Target, thioredoxin interacting protein: MVVFKKIKSFEVVFTDPEKVYCSGEKVAGRVTVEVCEVTRVKAVRVLACGVAKVLWLHGSQQCKQTLEYLRYEDTLLLEDQPTGENEMVIMRPGNRYEYKFGFELPQGPLGTSFKGKYGHVDYWVKAFLDRPSQPTQETKKSFEVVDLVDINTPDLMVRFSLRFFYLGSQG

Starting binder, a 69-residue minibinder: MDFSNLSDKQLKEFLFALFLLVIQYKDKMNKETKENLIKVLKELAEFYKERGNKEDYQKAKFLIELLKE

A model of the two together, with the target as the first chain:
Amino acid sequence: MVVFKKIKSFEVVFTDPEKVYCSGEKVAGRVTVEVCEVTRVKAVRVLACGVAKVLWLHGSQQCKQTLEYLRYEDTLLLEDQPTGENEMVIMRPGNRYEYKFGFELPQGPLGTSFKGKYGHVDYWVKAFLDRPSQPTQETKKSFEVVDLVDINTPDLMVRFSLRFFYLGSQG
Amino acid sequence: MDFSNLSDKQLKEFLFALFLLVIQYKDKMNKETKENLIKVLKELAEFYKERGNKEDYQKAKFLIELLKE
Repeated sequence: MVVFKKIKSFEVVFTDPEKVYCSGEKVAGRVTVEVCEVTRVKAVRVLACGVAKVLWLHGSQQCKQTLEYLRYEDTLLLEDQPTGENEMVIMRPGNRYEYKFGFELPQGPLGTSFKGKYGHVDYWVKAFLDRPSQPTQETKKSFEVVDLVDINTPDLMVRFSLRFFYLGSQG
Repeated sequence: MDFSNLSDKQLKEFLFALFLLVIQYKDKMNKETKENLIKVLKELAEFYKERGNKEDYQKAKFLIELLKE
């Protein structure tokens, strides 16, 4: 047995793989599956997240906090029909199975993608391949988000504060 | 700024966004921008100190020190 893999490829592919996104824009792509042998599949699912983490020091202790900007879930393929009838989903070698996904980024302020000494902001789409009696297989693809802010203007704090204060100013 | 009119959630989101702004852009900020941010952060630190919010107080103080580097 030279090859132990049942899955030849399992990938997330963005419609526009080089695009840098802003708030409110649509992120679209597909999940692709290729198999090495006839394979029963229960589901293909996606999870998109945008997560910021910050780090600071208190004395010698390292402290951290996380914020989730984005969470989107969808099931792109599901074996069982809504009527409850059993209908097997079979993938065969030599075929490339593709399942589309799409979601809009939140309209509110999003953290710009970055990686630094005191924190990072990451956005990604993760796909899951569910097969009977097998551990769920995962794959992940990152994407870039930018929130352009002119930081050296005299009204920075007014403009920055408006993004947070007026959404709930009376409560 | 009057922080007492904001929910705890709004303030936490605001401070988190300030944290990200500082750590990402501090080396591109001019003197005036840093001074204005330090002023806001000192007001936030005092607000949290008065309310016994030790964690958010520490975050604000940490950012002030980063801006002074």

The target site combined a strand surface (Val54, Trp56, Gln65, Leu67), loops bearing Tyr118 and Asn152, and a hydrophobic helical face (Met157, Phe160, Phe164, Phe165). The binder met it with three helices. All complexes were modeled and all binding outcomes predicted, not measured. Every swap below was in the binder, and the residues it touched belonged to the target.

Trial 1 combined p.Phe16Leu, p.Ala17Trp and p.Phe62Val. Phe16 had covered the target strands around Val54 and Leu67, Ala17 had faced Phe160 and Phe164, and Phe62 had rested on Trp56, Leu57 and Tyr118. The variant scored far below the start. Trp17 added Arg163, but Leu16 lost Ala52 and Thr66, and Val62 kept only Trp56, suggesting that the smaller side chains left hydrophobic surface uncovered.

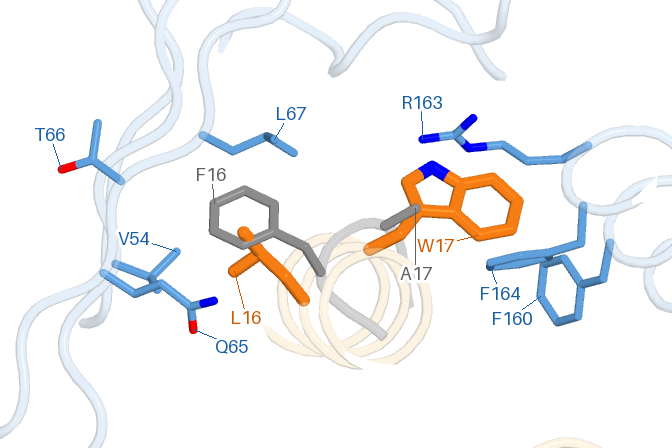
Swaps p.Phe16Leu and p.Ala17Trp near target Val54, Leu67, Phe160 and Phe164, with old side chains gray, new ones orange and target residues blue. Here and below, any dashes link polar atoms that lie close in one sampled model; a bond that most other predictions lack is treated as absent in the text.

Trial 2 paired p.Thr33Ser with p.Asn36Gln in helix 2. Thr33 had hydrogen-bonded to target Asn152 and the Ile151 backbone, while Asn36 had no steady partner. The pair was predicted to bind more tightly and became the best design so far. Ser33 kept those bonds, and Gln36 bonded to the backbone of Thr153, Leu156 and Met157. Its extra methylene probably brought the amide within reach.

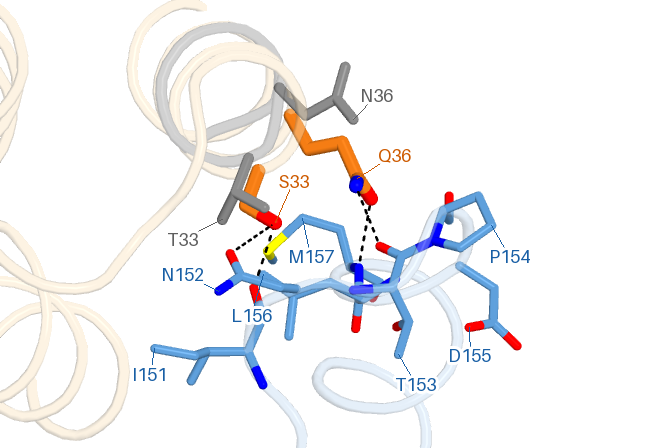
Swaps p.Thr33Ser and p.Asn36Gln beside target Ile151 through Met157.

Trial 3 introduced p.Phe16Lys, p.Ala17Leu and p.Gln58Ser, at positions that had touched the target's strands, helical phenylalanines and His58, respectively. It scored far below the best design so far. No reliable pose emerged, so contacts could not explain the result, although a charge on the largely nonpolar patch under Phe16 was a plausible cost.

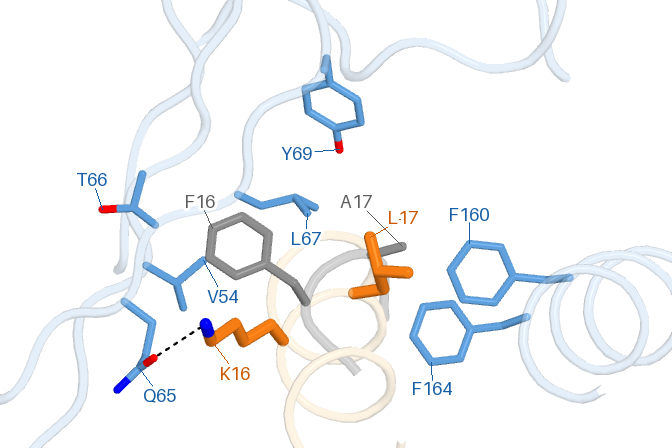
Swaps p.Phe16Lys and p.Ala17Leu with target Val54, Leu67, Phe160 and Phe164.

Trial 4 tested p.Phe14Trp, p.Ala17Glu and p.Phe62Tyr. Phe14 and Ala17 had shared target Phe160 and Phe164, and Phe62 had spanned Trp56 and Tyr118. The combination was computed to be strongly unfavorable. Glu17 gained a hydrogen bond to Tyr69 and a salt bridge with Arg163, but Trp14 retained only Phe164 and Tyr62 only Trp56. Lost packing apparently outweighed the polar gains.

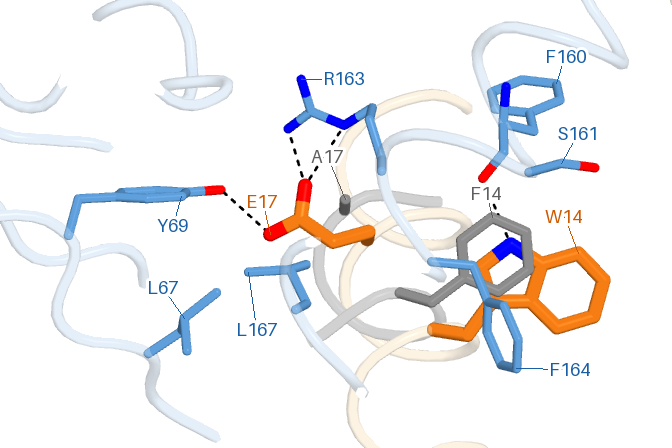
Swaps p.Phe14Trp and p.Ala17Glu among target Tyr69, Phe160, Arg163 and Phe164.

In trial 5, p.Gln10Lys replaced a residue that grazed target Phe164, and p.Lys59Met one that lay on Trp56 and hydrogen-bonded to Gln65. The variant scored about level and was not kept. Lys10 remained peripheral and Met59 packed against both former partners, suggesting that a long, flexible chain could serve without the charge.

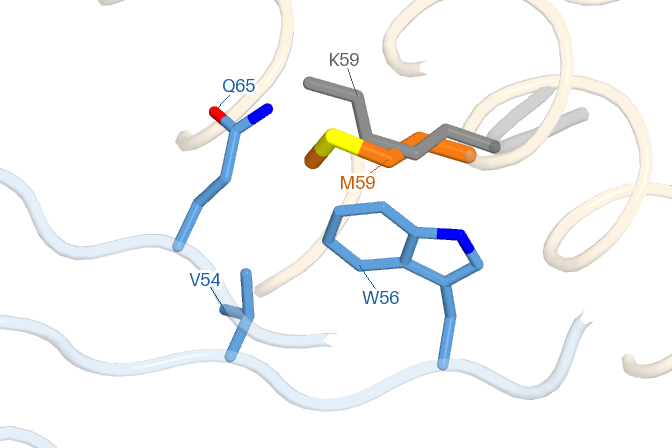
Swap p.Lys59Met beside target Val54, Trp56 and Gln65.

Trial 6 applied p.Lys59Ile and p.Phe62Asp to two helix 3 residues that had both covered target Trp56. Predicted binding was much weaker. Ile59 touched only Cys63, while Asp62 hydrogen-bonded to Trp56 and His58 but lost Leu57 and Tyr118. A small carboxylate was probably a poor substitute for a ring between aromatic residues.

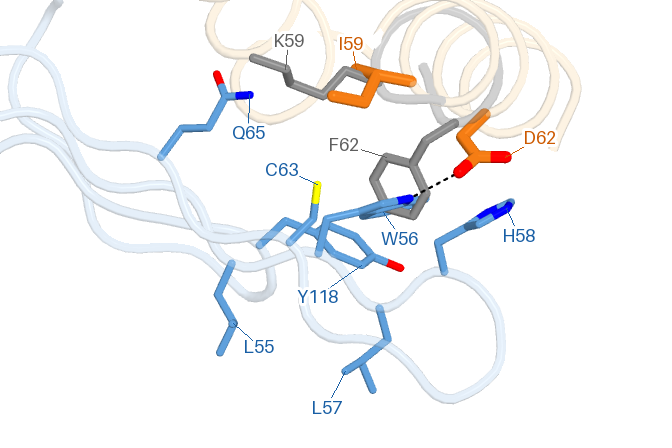
Swaps p.Phe62Asp and p.Lys59Ile near target Trp56, His58, Cys63 and Tyr118.

Trial 7 joined p.Glu32Arg with p.Gln36Phe. Glu32 had brushed target Pro154, and Gln36 had bonded to the nearby backbone. The pair scored below the best design so far. Arg32 packed on Pro154 and Phe36 on Met157, but the backbone hydrogen bonds, which a phenyl ring cannot make, disappeared and likely accounted for the decline.

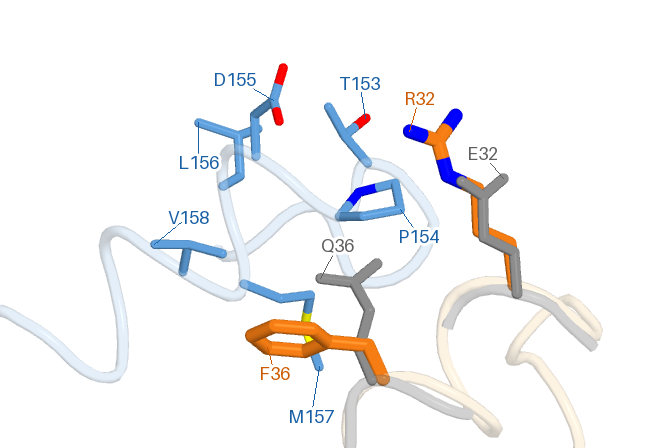
Swaps p.Gln36Phe and p.Glu32Arg along target Thr153 through Val158.

Trial 8 comprised p.Phe19Tyr and p.Lys59Phe. Phe19 had lain against target Val54 and Trp56, and Lys59 against Trp56 and Gln65. This variant was predicted to bind far more weakly. Phe59 kept both partners, whereas Tyr19 lost Trp56 and bonded to the Tyr118 backbone. The added bulk may have disturbed the fit, as binder Leu20 and Ile23 also lost contacts.

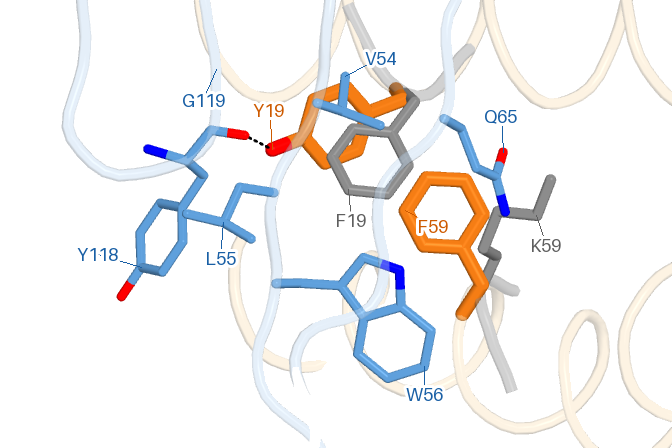
Swaps p.Phe19Tyr and p.Lys59Phe around target Val54, Trp56, Gln65 and Tyr118.

Trial 9 carried p.Leu6His, p.Leu37Phe and p.Phe62Ile. The leucines had touched target Phe165 and Met157, respectively, and Phe62 had touched Trp56, Leu57 and Tyr118. It scored far lower. His6 retained Phe165 and Phe37 added Ile151 and Leu156, but Ile62 traded Leu57 and Tyr118 for His58. Hydrophobicity alone seemed insufficient at position 62.

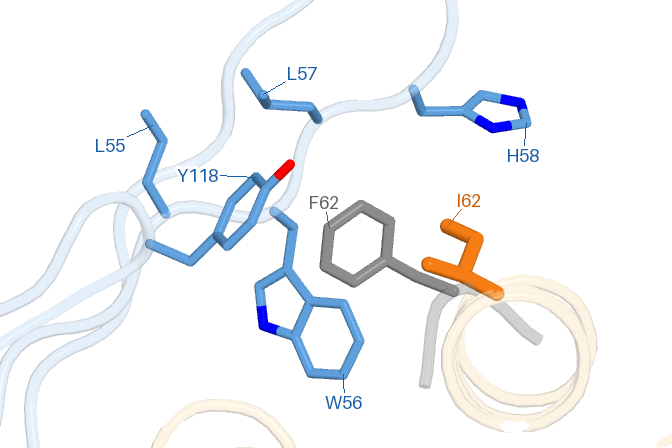
Swap p.Phe62Ile with target Trp56, Leu57, His58 and Tyr118.

Trial 10 made p.Gln24His, at a contact with target Phe114, and p.Asn30Thr, at a contact with Asn152. The computed effect was neutral, and neither swap was retained. His24 added Thr112, and Thr30 hydrogen-bonded to Asn152. The existing bond from the binder backbone survived, which perhaps explained the tolerance at position 30.

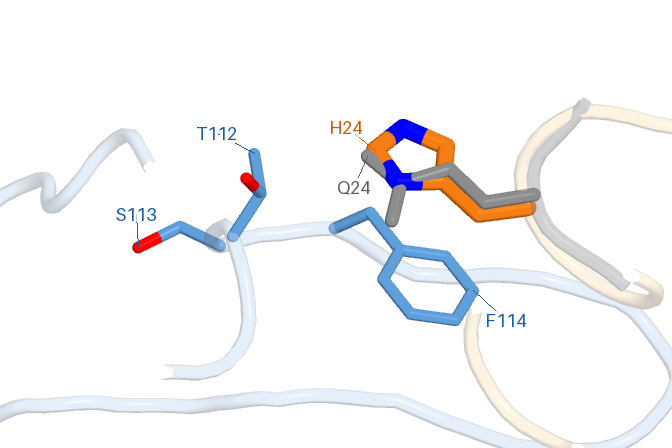
Swap p.Gln24His beside target Thr112, Ser113 and Phe114.

In trial 11, p.Phe16Arg and p.Phe62Tyr altered the rings that had covered the target's Val54–Leu67 patch and its Trp56 and Tyr118. The design scored far below the best so far. Its pose was too uncertain to interpret, though the result echoed that of the earlier positive charge at position 16.

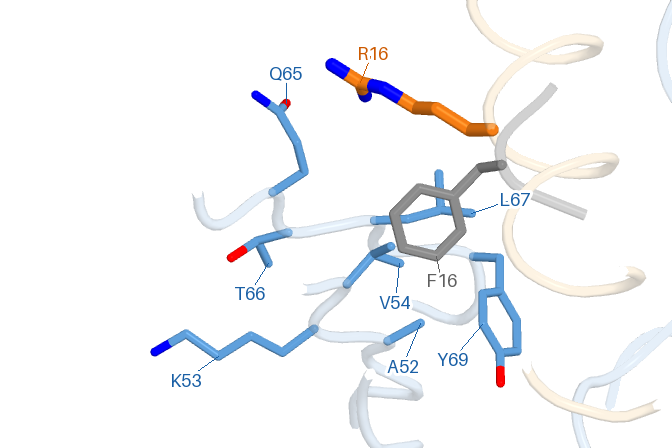
Swap p.Phe16Arg with target Ala52, Val54, Gln65 and Leu67.

Trial 12 combined p.Gln24Thr and p.Lys59Asn, where the old residues had met target Phe114 and the Trp56–Gln65 pair, respectively. The swaps were computed to be highly unfavorable. Thr24 only skimmed Thr112 and Phe114, and Asn59 kept Trp56 but exchanged Gln65 for His58. Both side chains may have been too short.

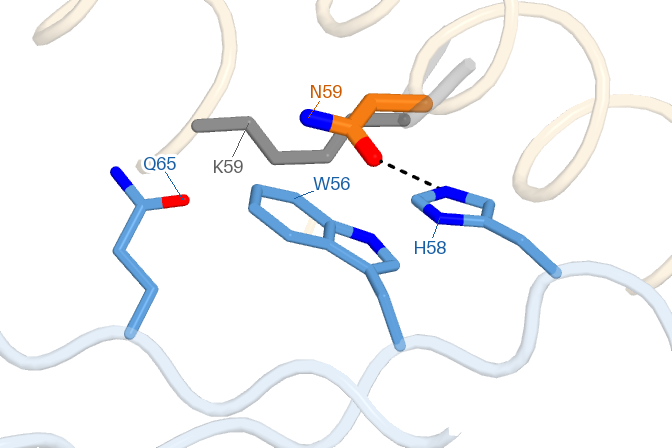
Swap p.Lys59Asn near target Trp56, His58 and Gln65.

Trial 13 placed p.Phe19Tyr, p.Leu20Phe and p.Ile23Phe in helix 1, which there had touched target Val54, Trp56, Phe114, Tyr118 and Val121. Much weaker binding was predicted. Phe20 added Ala52 and Phe114, and Tyr19 again bonded to the Tyr118 backbone, but binder Phe62 and Leu66 both lost Tyr118. The larger residues possibly crowded helix 3 away.

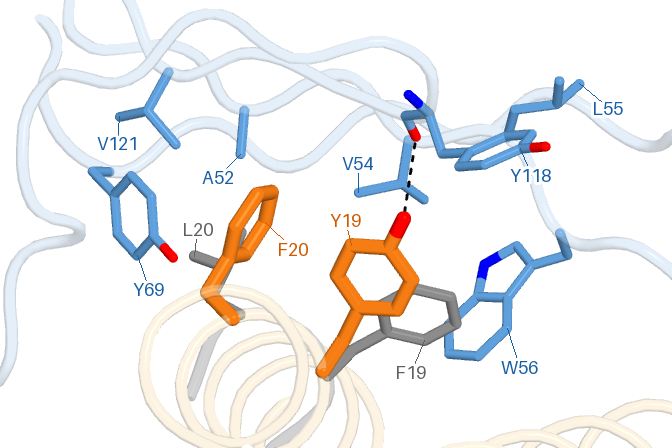
Swaps p.Leu20Phe and p.Phe19Tyr among target Val54, Trp56, Tyr118 and Val121.

Trial 14 tested p.Phe19Leu and p.Leu21Met. Phe19 had bridged target Val54 and Trp56, and Leu21 had touched Phe160. The variant scored below the best design so far. Met21 preserved its contact, but Leu19 no longer reached Trp56, making lost aromatic packing the likelier cause.

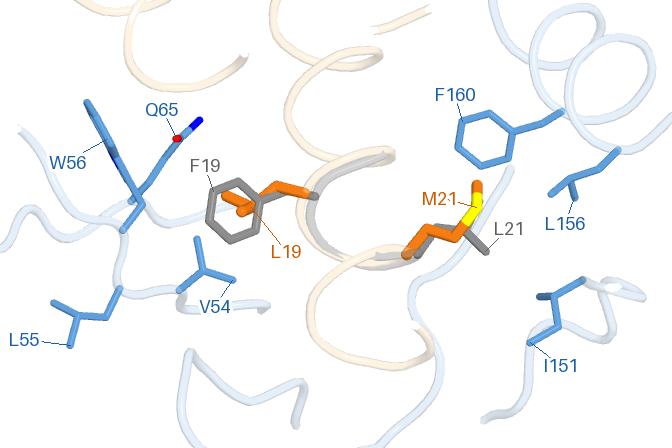
Swaps p.Phe19Leu and p.Leu21Met with target Val54, Trp56 and Phe160.

Trial 15 brought together p.Leu6Phe, p.Gln58Ser and p.Lys59Met, whose predecessors had rested on target Phe165, His58 and Trp56, respectively. It scored above the best design so far and replaced it. Ser58 gained a hydrogen bond to Trp56, Met59 stayed on that ring, and binder Gln10 and Leu11 joined Phe6 around Phe165. Since Met59 had appeared in a neutral trial, the other swaps probably mattered more, though neither was isolated.

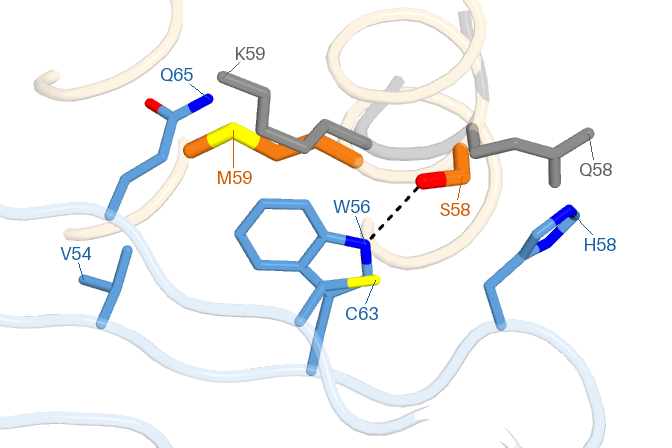
Swaps p.Lys59Met and p.Gln58Ser beside target Trp56, His58 and Gln65.

Trial 16 paired p.Glu32Pro, at a position without steady contacts, with p.Phe62Asn, at the ring touching target Trp56 and Tyr118. The pair was predicted to bind much more weakly. Pro32 found no partner, and Asn62 lost Tyr118. That loss was a likely cause, although proline might also have strained helix 2.

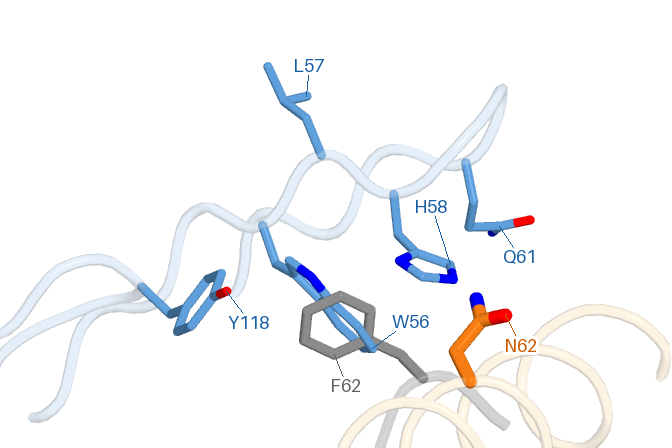
Swap p.Phe62Asn with target Trp56, His58 and Tyr118.

Trial 17 introduced p.Ser33Thr and p.Phe62Trp. Ser33 had bonded to target Ile151 and Asn152, and Phe62 had spanned Trp56 and Tyr118. The variant scored about the same and was set aside. Thr33 held only Asn152, while Trp62 kept both aromatic partners and added Leu57. A large ring that still reached Tyr118 seemed acceptable.

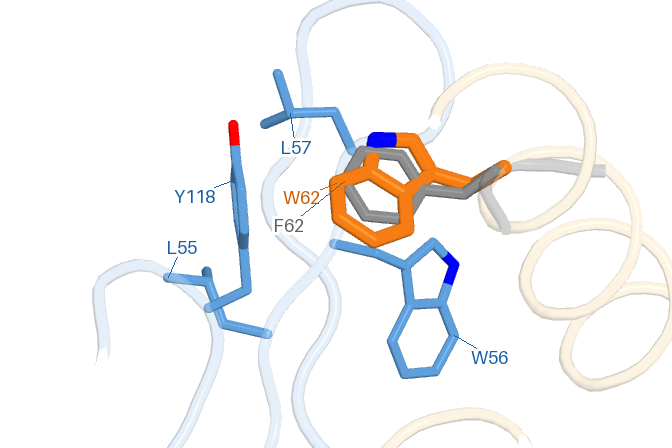
Swap p.Phe62Trp against target Trp56, Leu57 and Tyr118.

Trial 18 comprised p.Asn5Lys, p.Gln10Lys and p.Phe19Thr. Asn5 had lacked a steady partner, Gln10 had touched target Phe165, and Phe19 had met Val54, Trp56 and Tyr118. The set was computed to be very unfavorable. Lys5 bonded to Tyr166 and Lys10 added Phe164, but Thr19 kept only Val54. With Lys10 previously tolerated, the missing ring was the main suspect.

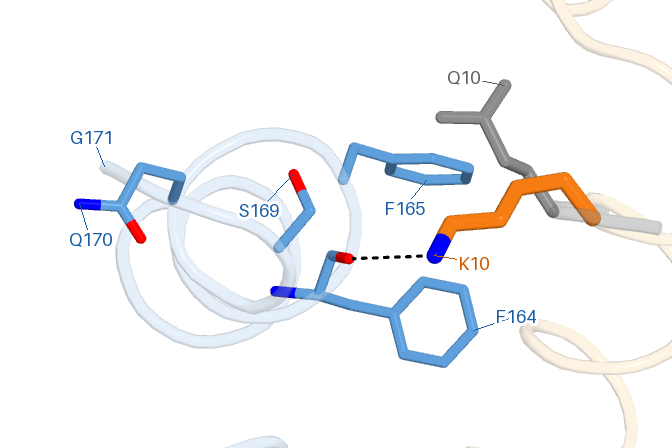
Swap p.Gln10Lys near target Phe164 and Phe165.

Trial 19 combined p.Ala17Asn and p.Leu66Tyr. Ala17 had faced target Phe160 and Phe164, and Leu66 had touched Tyr118. The pair was predicted to bind more tightly and was kept. Asn17 hydrogen-bonded to Tyr69 while retaining both phenylalanines, which Glu17 had not done, and Tyr66 packed on Tyr118. Either the compact amide or the new aromatic pairing could have helped.

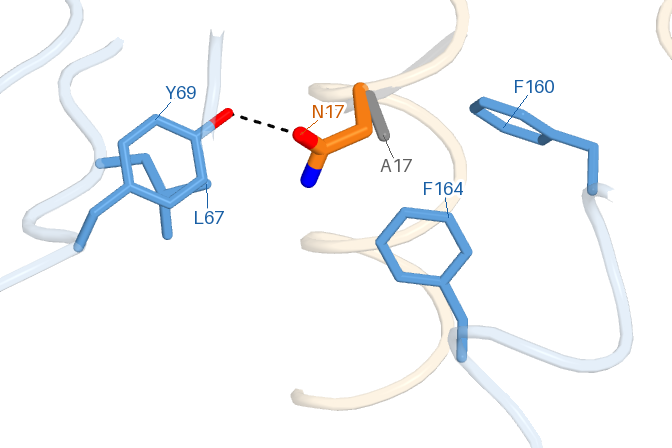
Swap p.Ala17Asn among target Leu67, Tyr69, Phe160 and Phe164.

The trial 19 design was the best overall and scored far above the start, with a confidently modeled interface. It carried p.Leu6Phe, p.Ala17Asn, p.Thr33Ser, p.Asn36Gln, p.Gln58Ser, p.Lys59Met and p.Leu66Tyr.

Final binder: MDFSNFSDKQLKEFLFNLFLLVIQYKDKMNKESKEQLIKVLKELAEFYKERGNKEDYSMAKFLIEYLKE

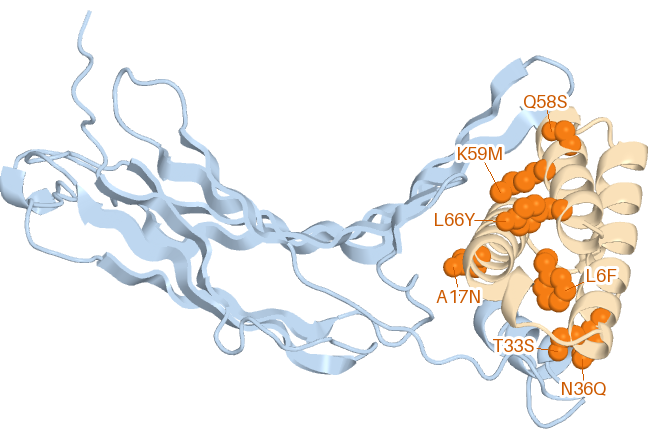
The final complex, with the target pale blue, the binder pale orange and side chains differing from the start shown as orange spheres.

Although swaps were always tested in groups, the predictions favored an aromatic core: binder Phe14 on the target helix, Phe16 on the strands, Phe19 on Val54 and Trp56, and Phe or Trp at 62 spanning Trp56 and Tyr118. Around it they favored neutral polar side chains, with Asn17 reaching target Tyr69, Ser or Thr at 33 bonding to Asn152, Gln36 bonding to backbone and Ser58 to Trp56. Long, flexible Met or Lys suited position 59, and rings at 6 and 66 accompanied gains. They disfavored designs with leucine or positive charge at 16, smaller residues or tyrosine at 19 or 62, or added bulk at 14, 20 and 23, and new polar contacts did not rescue designs that gave up core packing.